The binder covers a long helical surface on the bacterial mobilisation domain-containing protein from Comamonas testosteroni. Leucines, valines and isoleucines make up much of it, with a tyrosine and a histidine toward one end and polar and charged side chains along the way. All structures and binding effects described here are computed, and none has been measured.

Target sequence: MKGEGGTLARFVREKLLQECTSLEQQRAVATYAETVYQLKKIGVNVNQIAFQLNSHQATGVEVLTGLRLVLVDLRLLADSHMDEVLR

Starting design, a 94-residue minibinder that meets the target mainly through its third and fourth helices: SDRELFDRLVDVMEEALESEESNEEEIRGLFDEIFDRVSEKSIEEQVEFLSLLVDFIHDFLESAEDNIDSERLRRITAITLQKLIELIERVINQ

## Trial 1: His58 to Glu

Set against the starting design, the His58 to Glu variant is predicted to bind less well. In helix 3, the binder's histidine rests on target Val36, Leu39 and Lys40. The variant cannot be placed reliably, so its contacts are unknown, but a carboxylate may suit this largely greasy patch poorly despite the lysine. His58 stays.

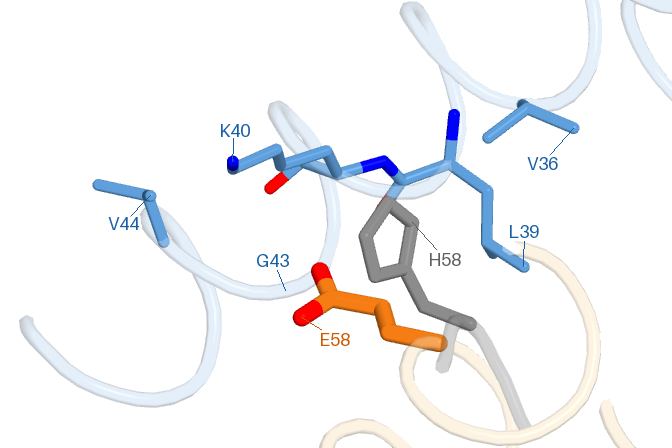
His58 to Glu near target Val36, Leu39 and Lys40, with the old side chain gray, the new one orange and target residues blue. Here and below, any dashes link polar atoms that lie close in one sampled model; only those that persist from model to model count as bonds in the text.

## Trial 2: Arg74 to Asn

Arg74 to Asn, in helix 4, gives a predicted tighter binder than the starting design. Both residues make a backbone hydrogen bond to target His81 and touch target Val85, but asparagine also lies against His81. The shorter, neutral side chain may fit more comfortably, even though binder Ile43 and Ile68 lose contacts. The substitution is carried forward.

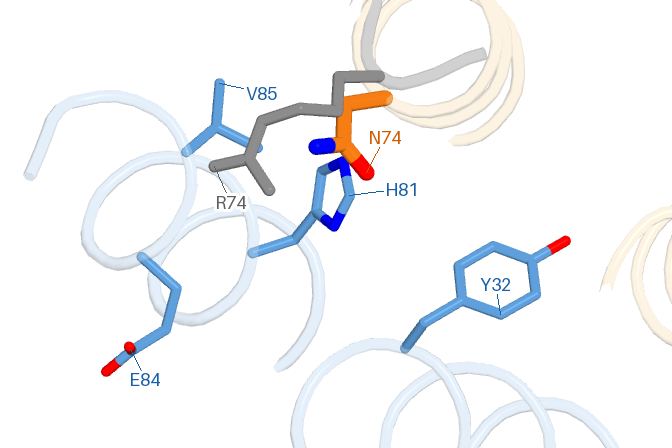
Arg74 to Asn beside target Tyr32, His81, Glu84 and Val85.

## Trial 3: Ile92 to Met

Changing Ile92 to Met enhances modelled binding over the best design so far. At the end of helix 4, isoleucine contacts target Leu67, Arg68 and Leu71, and the longer, flexible methionine also reaches Leu64. That reach may help, although contacts shift at binder Val54 and Asn74 too. Met92 is kept.

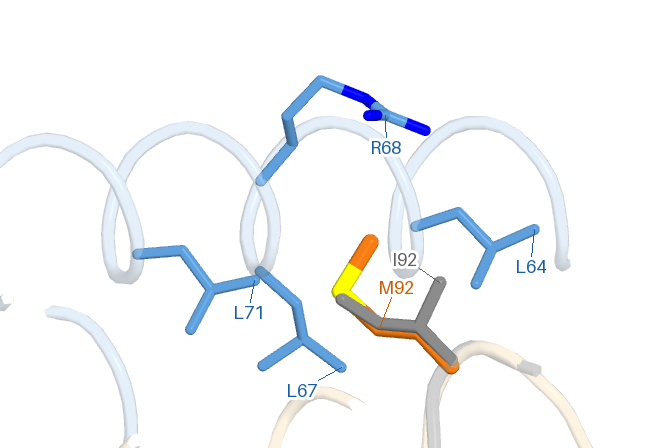
Ile92 to Met among target Leu64, Leu67, Arg68 and Leu71.

## Trial 4: Leu73 to Ala

With Leu73 to Ala, the binder is predicted to rank above the best design so far. This helix 4 position touches target Tyr32 with either side chain. Elsewhere, binder Leu50 meets target Val46, while binder Asn74 loses hydrogen bonds to target His81. These contacts do not clearly explain the gain. Ala73 joins the design.

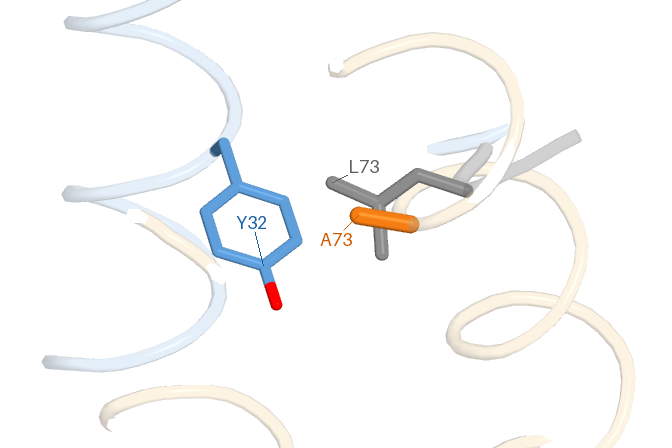
Leu73 to Ala next to target Tyr32.

## Trial 5: Glu89 to Ser

For the Glu89 to Ser variant, predicted affinity declines sharply. From helix 4, the glutamate leans on target Leu71 and forms a salt bridge with target Arg75. Serine, short and uncharged, hardly reaches either. Losing the charge pair and the packing together probably accounts for the drop, and Glu89 stays.

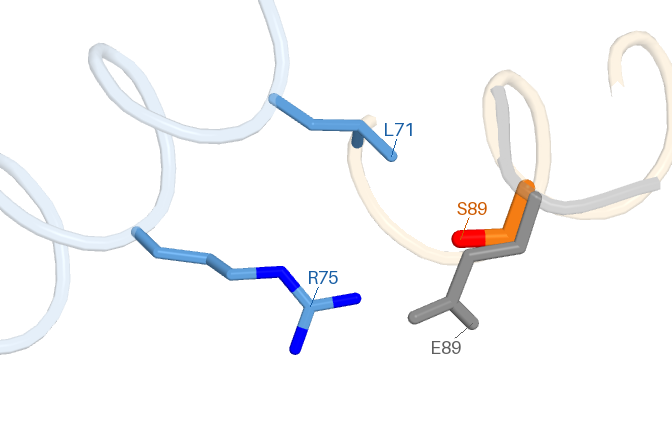
Glu89 to Ser opposite target Leu71 and Arg75.

## Trial 6: Val54 to Phe

Compared with the best design so far, Val54 to Phe shows superior computed binding. In helix 3, valine contacts target Leu39 and Gly43, whereas phenylalanine spans Ile42 and Val46 as well. Glycine leaves a hollow on a helix surface, and the ring plausibly fills it while covering the hydrophobic rim. Phe54 is carried forward.

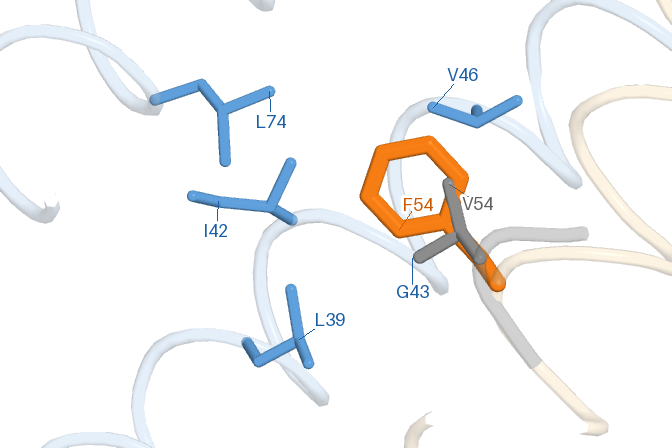
Val54 to Phe with target Leu39, Ile42, Gly43 and Val46.

## Trial 7: Ile85 to Ala

Ile85 to Ala is expected to make a much looser binder than the best design so far. The helix 4 isoleucine nestles among target Leu71, Leu74 and Arg75, and alanine keeps only Leu74. Trimming the side chain probably leaves a gap in the hydrophobic interface. Ile85 is retained.

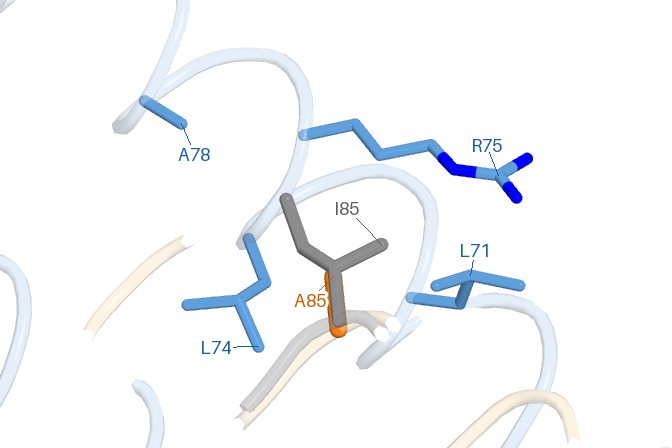
Ile85 to Ala facing target Leu71, Leu74, Arg75 and Ala78.

## Trial 8: Met92 to Ile

Returning Met92 to Ile leaves predicted binding about the same. In the current model, methionine touches only target Leu67 and Arg68, and isoleucine adds Leu71. Methionine's earlier advantage may therefore depend on the rest of the design, since either hydrophobic side chain now serves. Met92 remains.

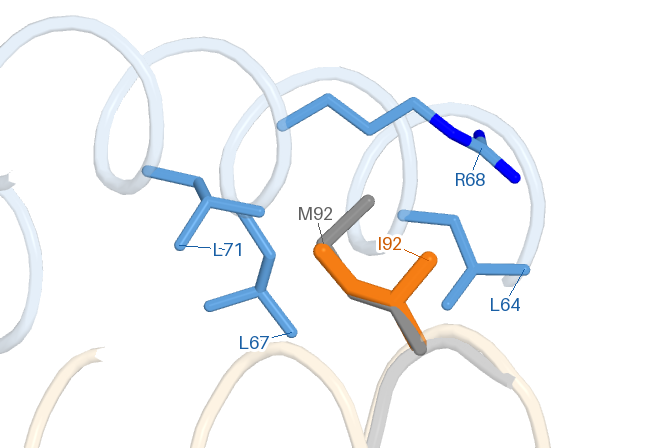
Met92 to Ile beside target Leu64, Leu67, Arg68 and Leu71.

## Trial 9: Glu65 to Leu

With Glu65 to Leu, the binder ranks below the best design so far in predicted binding. Both side chains sit against target Tyr32 and Ala33 from the end of helix 3, so the contacts offer no clear reason. The site may be exposed enough to favor a polar residue. Glu65 stays.

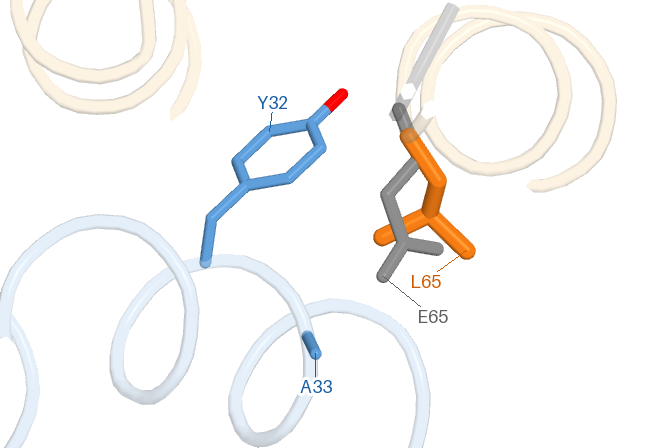
Glu65 to Leu near target Tyr32 and Ala33.

## Trial 10: Glu62 to Ala

For Glu62 to Ala, computed affinity holds steady. This helix 3 position only grazes target Tyr32 and Val36 before and after, which suggests that the glutamate contributes little. The substitution is not adopted.

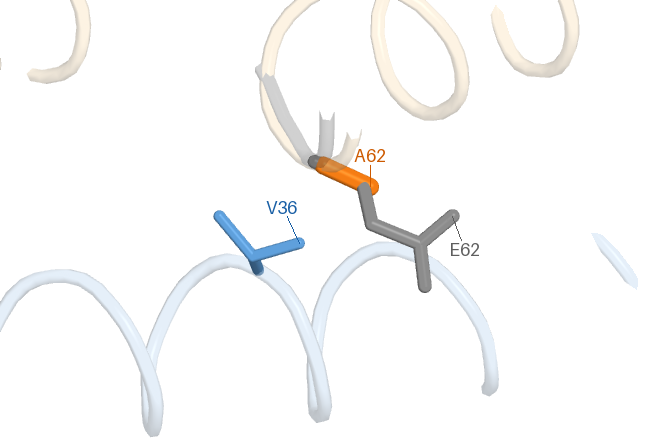
Glu62 to Ala next to target Val36.

## Trial 11: Ala78 to Val

Against the best design so far, Ala78 to Val has far inferior predicted binding. In helix 4, alanine sits just at the edge of contact with target His81 and Met82. Valine presses on Met82, while binder Ser70 loses target Ala28 and Val29, and binder Asn74 loses its hydrogen bond to the Ala28 backbone. The branched side chain may wedge the helices apart, making the new contact a costly one. Ala78 is retained.

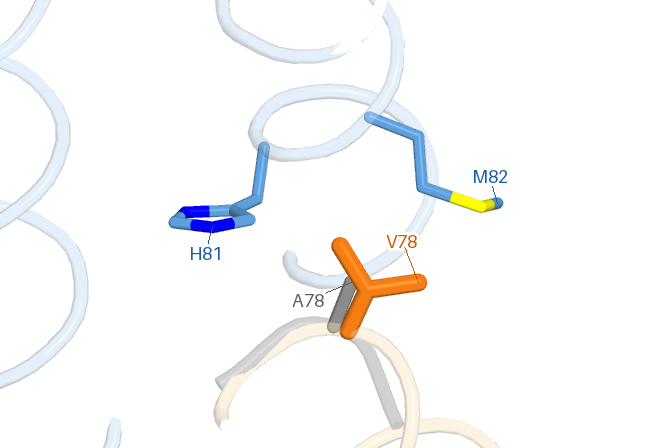
Ala78 to Val facing target His81 and Met82.

## Trial 12: Leu81 to Asp

Leu81 to Asp is predicted to loosen binding greatly. The binder's leucine, midway along helix 4, lies against target Leu77, Ala78 and His81. No dependable bound arrangement emerges for the variant. Aspartate would put a charge in a mostly nonpolar site and is also a poor helix former, and either could hurt. Leu81 stays.

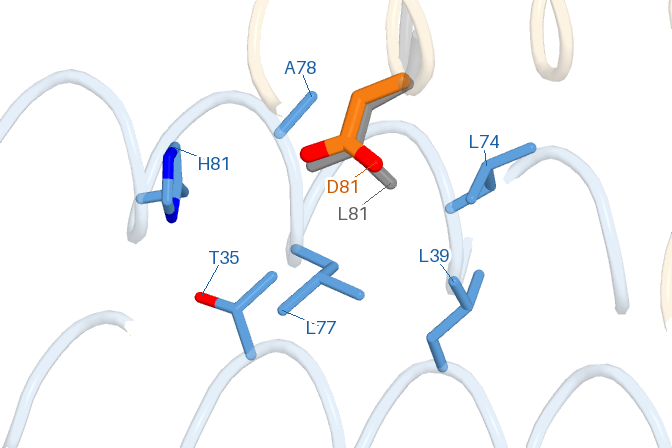
Leu81 to Asp, laid onto the earlier design's pose, with target Leu74, Leu77, Ala78 and His81.

## Trial 13: Glu71 to Lys

Swapping Glu71 to Lys preserves modelled binding. Near the start of helix 4, the glutamate lies close to the like charge of target Glu24, whereas lysine merely brushes target Ala28 and forms no salt bridge. The apparent repulsion may cost little because water screens it. The design keeps Glu71.

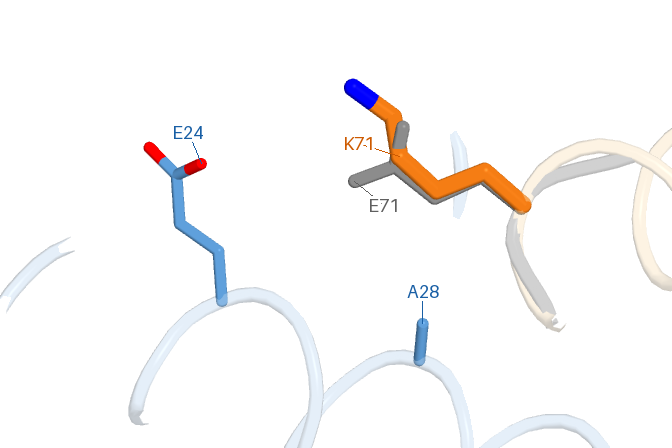
Glu71 to Lys near target Glu24 and Ala28.

## Trial 14: His58 to Tyr

With His58 to Tyr, the binder is expected to rank alongside the best design so far. Either ring rests on target Val36 and Lys40. Taken with the glutamate result, this suggests that the site accepts a ring more readily than a negative charge. His58 remains.

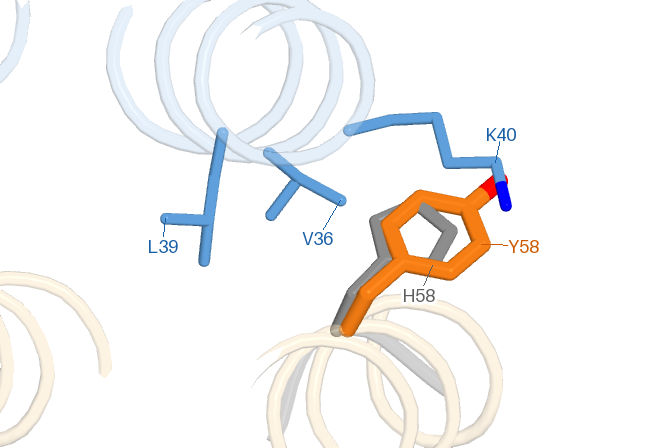
His58 to Tyr beside target Val36, Leu39 and Lys40.

## Trial 15: Asn74 to Asp

For Asn74 to Asp, predicted affinity declines. By now the binder's asparagine hydrogen bonds to the backbone of target Ala28 and touches target Tyr32, His81 and Val85. Aspartate keeps the His81 and Val85 interactions but loses the others. It is similar in shape yet charged, and its side chain cannot donate a hydrogen bond. Since arginine also fares worse, a compact neutral amide seems the better match. Asn74 stays.

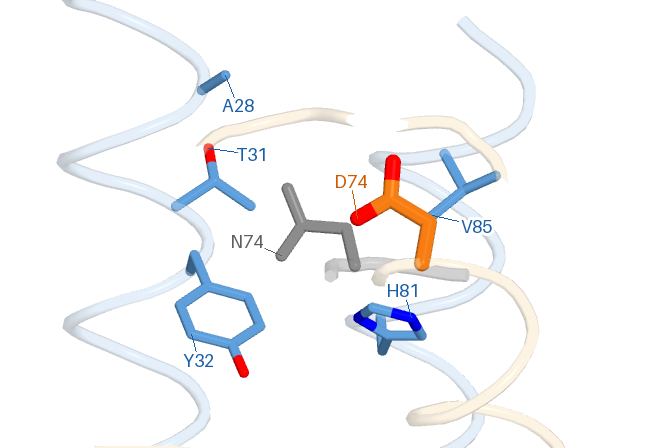
Asn74 to Asp among target Ala28, Tyr32, His81 and Val85.

## Trial 16: Glu44 to Val

Glu44 to Val is essentially indistinguishable from the best design so far in computed binding. Early in helix 3, both residues contact target Leu53. Glutamate's methylene groups may already supply what packing this edge can use. Glu44 is retained.

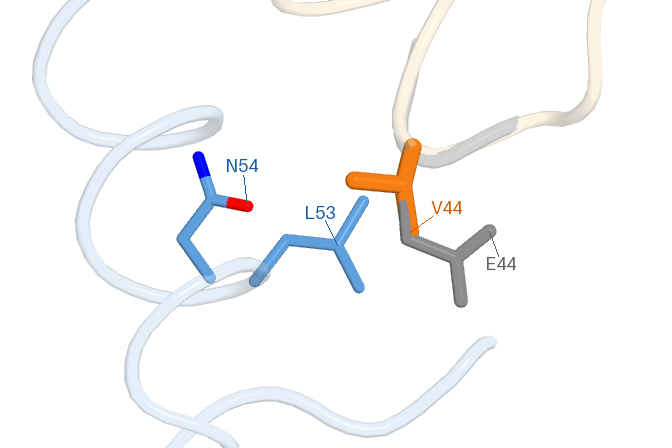
Glu44 to Val next to target Leu53 and Asn54.

## The resulting design

The best design overall combines Val54 to Phe, Leu73 to Ala, Arg74 to Asn and Ile92 to Met. It is predicted to bind far better than the start, with a confidently modelled interface.

Final sequence: SDRELFDRLVDVMEEALESEESNEEEIRGLFDEIFDRVSEKSIEEQVEFLSLLFDFIHDFLESAEDNIDSERANRITAITLQKLIELIERVMNQ

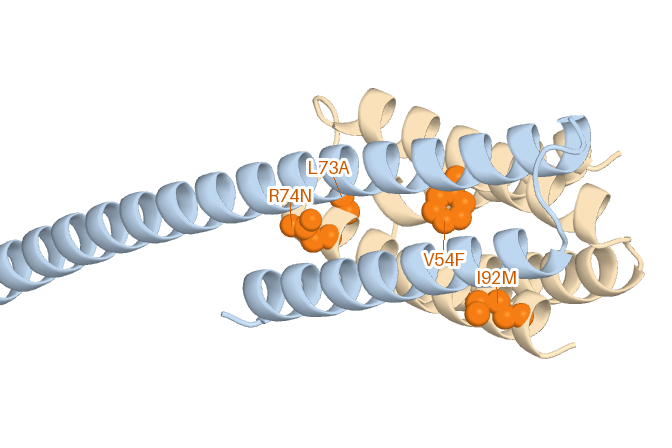
The whole final complex, with the target pale blue, the binder pale orange and side chains that differ from the start as orange spheres.

## What this target wants

The predictions favor a hydrophobic core built on binder Leu81 and Ile85 in helix 4, with Glu89 alongside to pair with target Arg75. On helix 3, they favor a large hydrophobic ring at position 54, over target Gly43, and histidine or tyrosine at 58. They prefer alanine at binder positions 73 and 78 and a neutral amide at 74, while methionine or isoleucine serves at 92. Binder positions 44, 62 and 71 tolerate the substitutions tried.

The changes they disfavor on the binder are an acidic residue at 58, 74 or 81, a shortened side chain at 85 or 89, leucine in place of Glu65, and the extra branched bulk of valine at 78.